Nanobody mutations against a thioesterase domain-containing protein

The target is a thioesterase domain-containing protein from Actinomycetes: MTDLTREAASAFVAAAGLELDEVSGTKVVGHIDLSADHHTPWGVVHGGVYTTAVESAASIGASTAVADRGEFAVGVHNGTDFLRARTEGRVDVVAVPIQQGRVQQLWSVVITATDTGKEVARGQVRLQNVPMPGSK

The starting nanobody, numbered sequentially along its chain like the target: EVQLVESGGGLVQAGESLRLSCAASGSISVYLFWGWYRQPPGKQREGVAAIILGTGEQYAESVKGRFAISKANAKNTVYLQMNSLRPEDTAVYYCKVKSFNKEYWGQGTQVTVSS

All structures and binding effects described here are predicted by computation, not measured in a laboratory.

The first step, K102R in CDR3, is expected to give a weaker binder than the starting design. Lysine and arginine both form a salt bridge with the target's E19, so the contacts do not explain the loss. The starting design remains the running best.

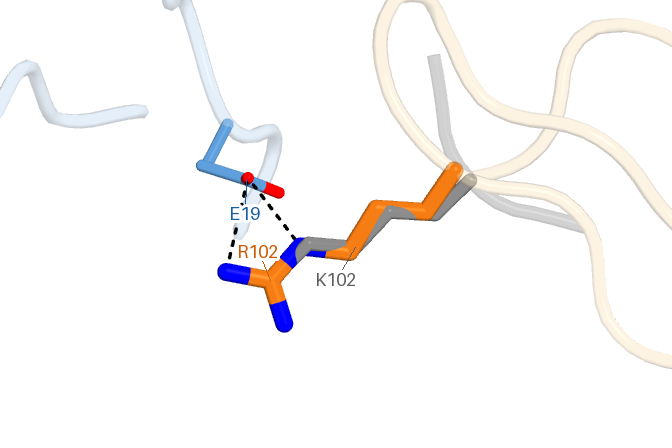
K102R beside the target's E19, with the old side chain in gray, the new one in orange and target residues in blue. In every panel, a dashed line is a polar contact in that particular model; the text goes by what most predictions agree on, which may be fewer bonds.

With L53F in CDR2, the nanobody is again expected to bind more weakly. Phenylalanine rests against the same helical target residues as leucine, I60 and S63. The larger, flat ring finds no new partner and may fit this surface less well, so L53 stays.

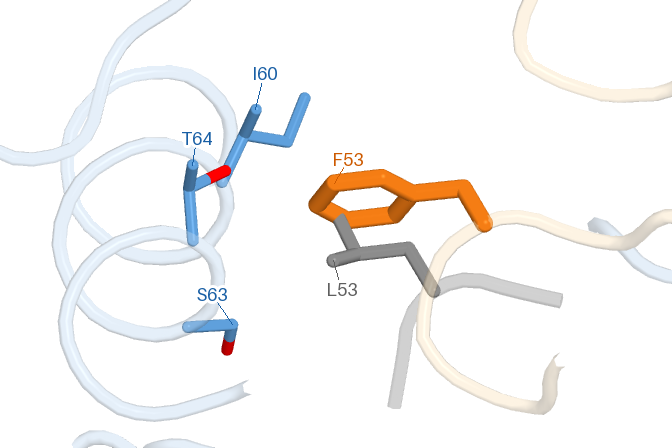
L53F with the target's I60, S63 and T64.

F100I in CDR3 is expected to make a stronger binder. Phenylalanine spans the target's V13, L18, L20, S56 and I60, a largely hydrophobic patch, whereas isoleucine keeps only L18 and L20. The binder's V30 also loses its contact with L20. A compact, branched side chain may sit more comfortably here, though the contacts alone do not account for the gain. This variant becomes the running best.

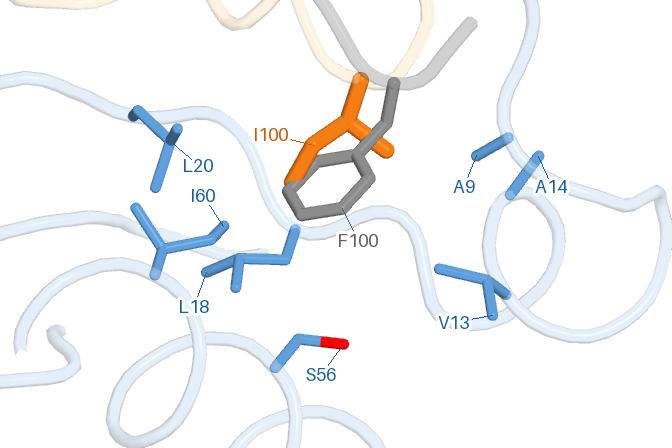
F100I among the target's V13, A14, L18, L20, S56 and I60.

A much weaker binder is expected from S29L+K98E+K102N, and it is set aside. In the running best, S29 in CDR1 hydrogen-bonds to the backbone of the target's V23, while in CDR3 K98 lies against E7 and K102 pairs with E19. The variant cannot be placed reliably on the target. Losing a hydroxyl and both positive charges, and putting an acid near E7, could each contribute.

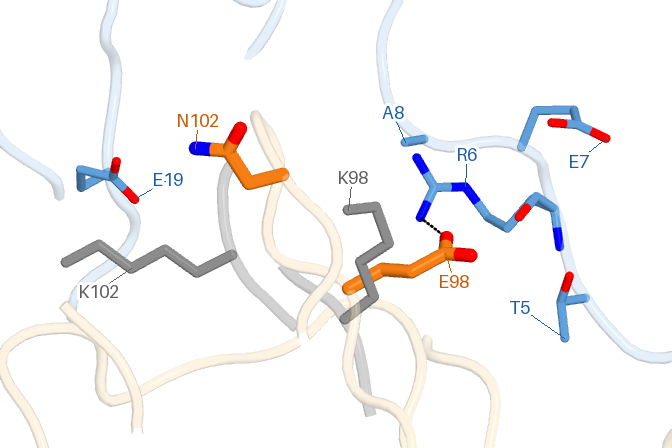
K98E and K102N with the target's R6, E7 and E19.

L53H+Y59L+I100V is also expected to be a far weaker binder, and is dropped. Its position on the target is uncertain, so only the old contacts are informative: L53 covers the target's I60 and S63, Y59 in CDR2 grazes L4, and I100 meets L18 and L20. Making one hydrophobic contact more polar while shortening another is a plausible cause.

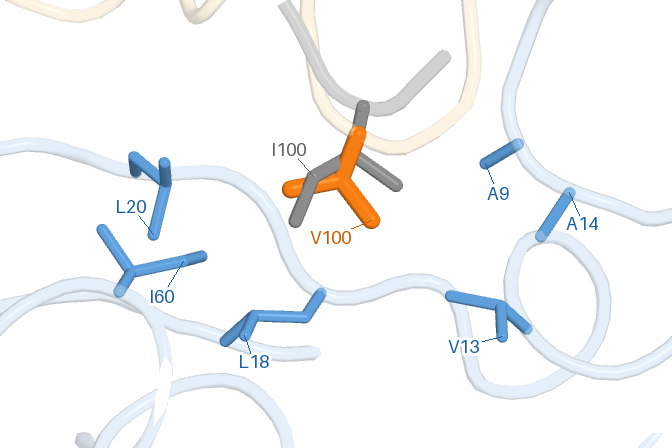
I100V with the target's V13, L18, L20 and I60.

The next step, G54L in CDR2, yields what is expected to be a much weaker binder. Glycine only skims the target's F72, M132 and P133. Leucine settles against F72, the binder's L53 gains T64, and its E103 is no longer close to the like-charged E7 of the target. These changes look favorable and leave the result unexplained. The loop may need glycine's backbone freedom, and G54 is retained.

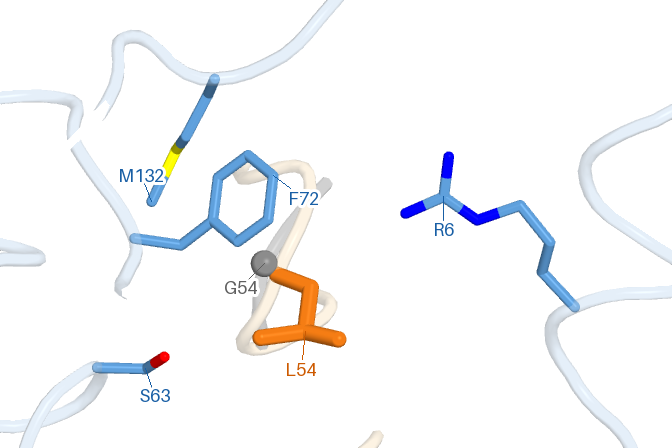
G54L near the target's S63, F72 and M132.

I28K in CDR1 is expected to weaken the binder greatly. Isoleucine has no lasting contact with the target, and the lysine variant adopts no dependable pose, so the contacts offer no explanation. The running best still carries only F100I.

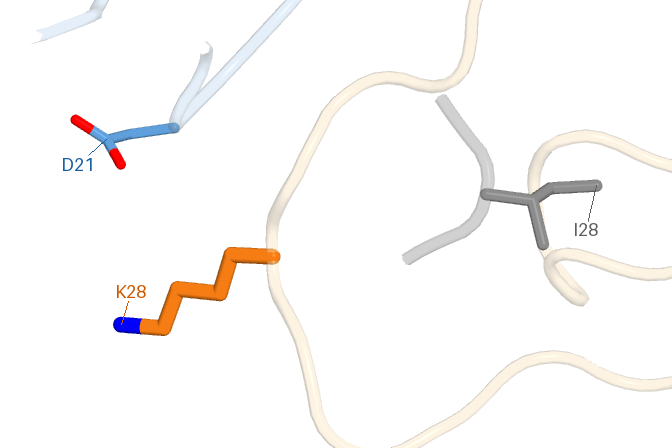
I28K near the target's D21, with the variant laid onto the earlier design's pose.

Y31L+T55S+G56H is expected to produce a stronger binder. Position 31 in CDR1 makes no stable contact before or after. In CDR2, T55 and G56 only brush the target around M132, but S55 lies against D68 and hydrogen-bonds to its backbone, while H56 bonds to the backbone of A67 and touches A67, G70 and M132. Small hydroxyl groups and imidazole rings can both satisfy exposed loop backbone.

The nanobody also shifts on the target. Its I28 and S29 now meet the target's E19, with S29 forming a hydrogen bond, while L53 leaves I60, K98 leaves E7 and K102 loses its salt bridge to E19. The new polar contacts may outweigh those losses, though no single mutation can be credited. All three enter the running best.

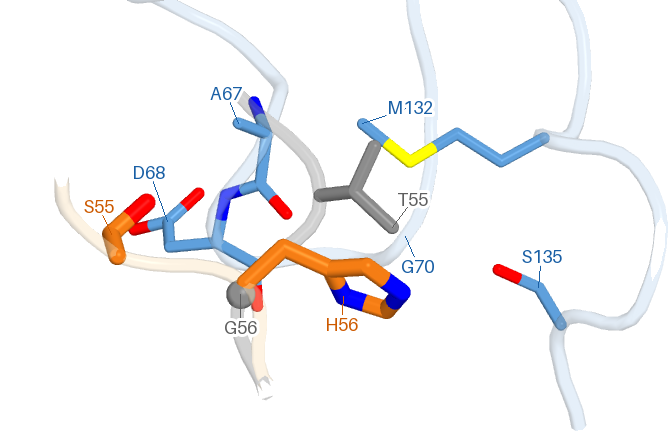
G56H and T55S with the target's A67, D68, G70 and M132, with the old binder laid onto the new pose.

For L32F+I52V+N101G, the expectation is a far weaker binder, and none of these mutations is kept. Beforehand, L32 in CDR1 nestles against the target's L20, V23 and I60, and I52 in CDR2 against L4 and M132. N101 in CDR3 touches A14 and hydrogen-bonds to E19 and the backbone of L18. No reliable complex emerges for the variant, perhaps because it resizes two hydrophobic side chains and removes a bonding amide at once.

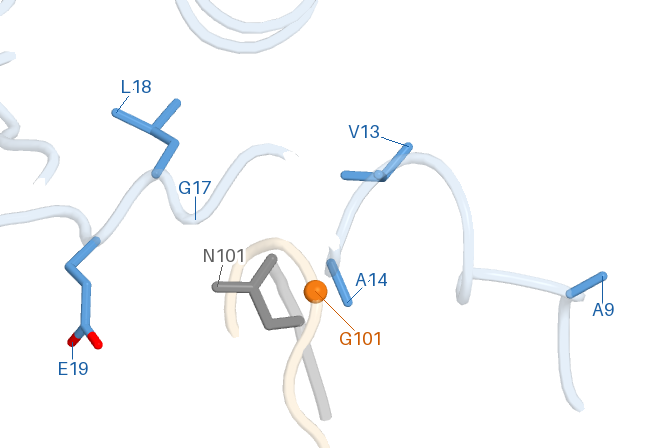
N101G beside the target's A14, L18 and E19.

I28K+Q58E+K102R is expected to be a stronger binder and takes over as the running best. K102 only grazes the target's A9, whereas R102 restores the salt bridge to E19. K28 trades isoleucine's contact with E19 for a light touch along E19, L20 and D21, an acidic stretch that could suit its charge. Position 58 in CDR2 remains peripheral, near the target's M132. The binder's Y37 and N101 lose hydrogen bonds to D3 and E19, respectively.

I28K and K102R were each unfavorable alone, before the pose shifted. Their value may therefore depend on the pose or on accompanying mutations, and this step does not isolate either.

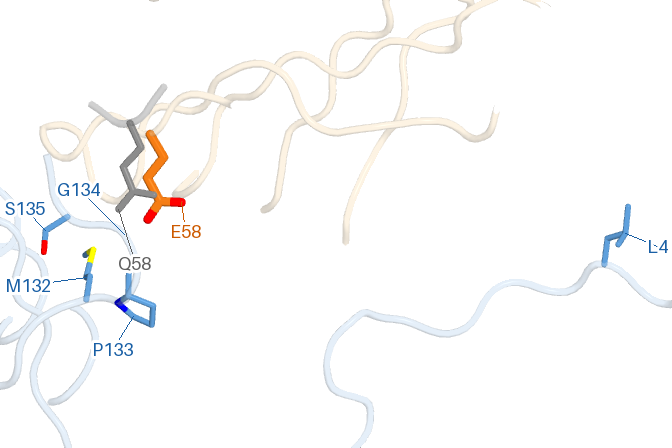
Q58E near the target's M132, P133, G134 and S135.

V30Q+H56D+E57W is expected to leave the nanobody a much weaker binder, so it goes no further. Q30 in CDR1 keeps valine's backbone hydrogen bond with the target's L20 but loses contact with D21. D56 keeps A67 but gives up M132, and the binder's L53 slips off A67. Position 57 in CDR2 has no consistent partner as either residue. Thinner packing in both loops, along with an acid introduced near the target's D68, may be responsible.

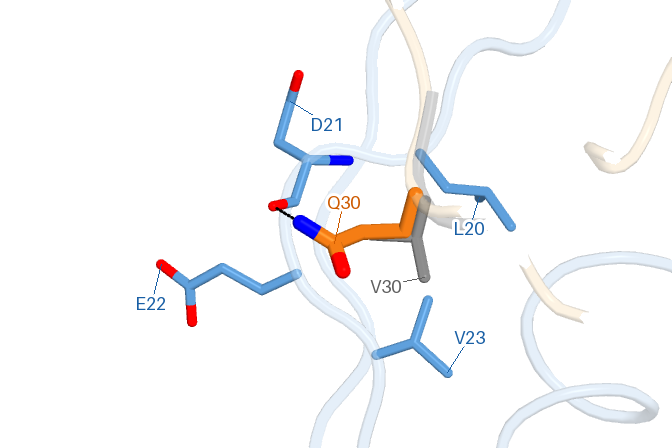
V30Q along the target's L20, D21, E22 and V23.

L53H alone is expected to give a weaker binder. Leucine now lies along the target's S63, T64 and A67, and histidine retains only S63. Together with the phenylalanine result, this suggests that the helix surface suits a flexible aliphatic side chain better than a ring. Leucine is kept.

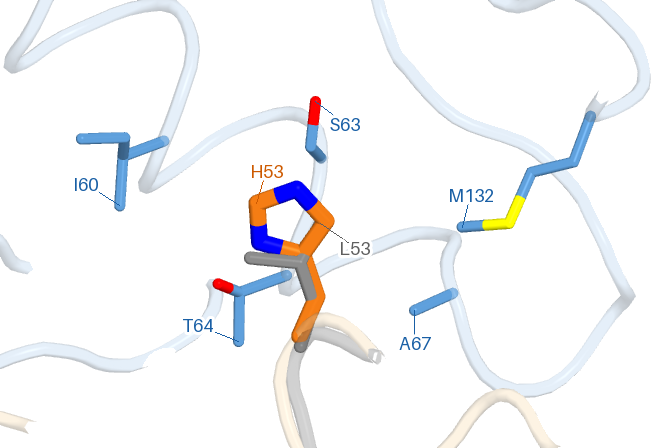
L53H with the target's S63, T64 and A67.

A weaker binder is likewise expected from H56A+K98R+I100V, leaving the running best unchanged. A56 still touches the target's A67 and M132, and R98 only brushes E7 and A9, where lysine had no firm contact. The clearest change is at position 100: isoleucine by now reaches V13, L18, L20 and I60, but valine keeps only L20 and I60. Underfilling this patch is a likely, though not isolated, cause.

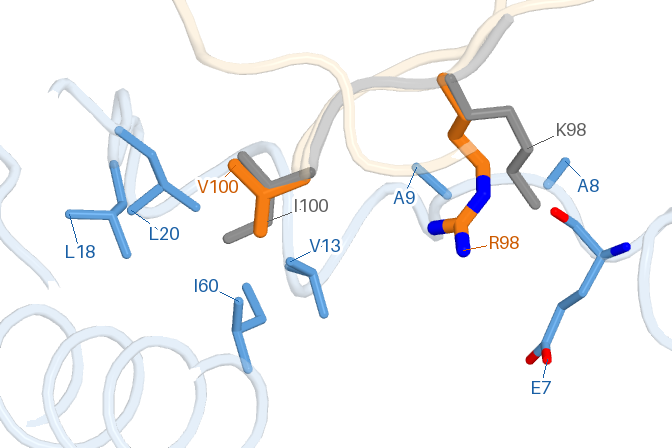
I100V and K98R with the target's E7, A9, V13, L18, L20 and I60.

S29D+V30G+N101Y is expected to be a far weaker binder and is not carried forward. S29 hydrogen-bonds to the target's E19 and the backbone of L20, while D29 loses those bonds and sits against the similarly charged D21. G30 gives up valine's backbone bond and its close fit along L20 through V23. Y101 keeps the L18 backbone bond and spreads over more of the target, but the binder's I100 loses V13 and L18. A new salt bridge from K98 to the target's D3 apparently cannot offset the loosened CDR1.

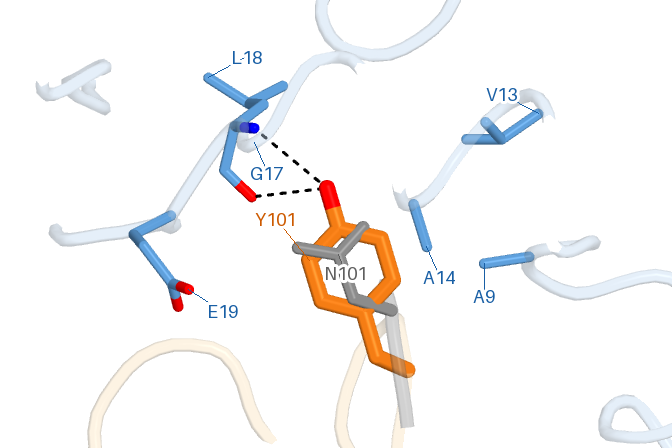
N101Y with the target's A9, V13, A14 and L18.

With S29V+N101V+E103L, a much weaker binder is expected too, and the running best stands. V29 loses serine's hold on the target, and the neighboring V30 loses its L20 backbone bond and its contact with E22. V101 touches V13 and A14 but no longer bonds to L18. Position 103 in CDR3 merely exchanges a glancing contact with the target's R6 for one with E7. K98 again pairs with D3, yet the lost backbone hydrogen bonds probably matter more.

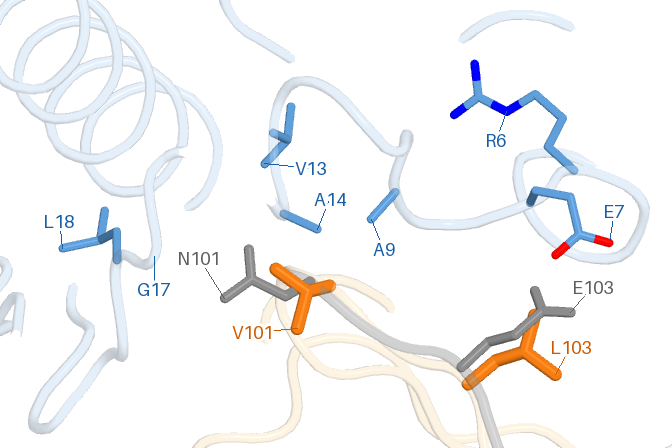
N101V and E103L with the target's R6, E7, V13, A14 and L18.

The best design overall carries I28K+Y31L+T55S+G56H+Q58E+F100I+K102R. It is expected to be a far stronger binder than the start, and its interface is predicted with confidence.

Its sequence is: EVQLVESGGGLVQAGESLRLSCAASGSKSVLLFWGWYRQPPGKQREGVAAIILGSHEEYAESVKGRFAISKANAKNTVYLQMNSLRPEDTAVYYCKVKSINREYWGQGTQVTVSS

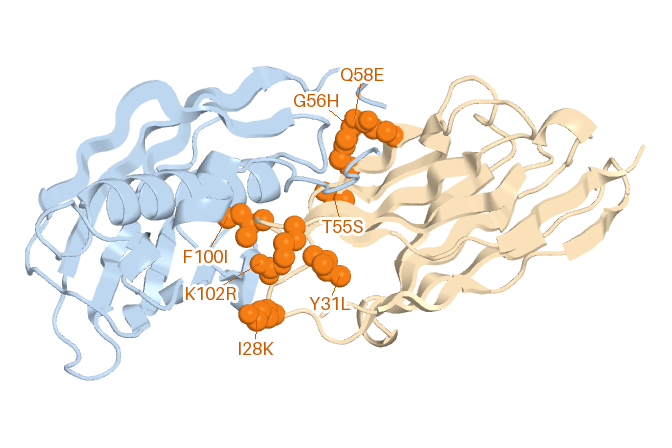
The whole final complex, with the target in pale blue, the binder in pale orange and side chains that differ from the start as orange spheres.

The predictions favor a binder that combines aliphatic packing with hydrogen bonds to the target's backbone. The hydrophobic patch around the target's V13, L18, L20, V23 and I60 takes I100 and L32, with isoleucine preferred over phenylalanine at 100 and probably over valine. Along the target's strand from E19 to V23, the favored arrangement is a small hydroxyl at binder position 29 and valine at 30, both bonded to the L20 backbone. N101 bonds to the L18 backbone, and R102 offers a positive charge to E19 in this pose. CDR2 does best with leucine at 53 against the target's S63, T64 and A67, glycine at 54, serine at 55 bonded to the D68 backbone, and histidine at 56 against A67 and M132.

The clearest things to avoid are the rings tried at binder position 53 and leucine at 54. Evidence from combined mutations also argues against removing the hydrogen-bonding groups at 29 and 101, replacing V30, or placing acids beside the target's acidic residues. Extra contacts do not by themselves improve predicted binding, and a mutation that fares poorly in one pose can be part of a better design in another.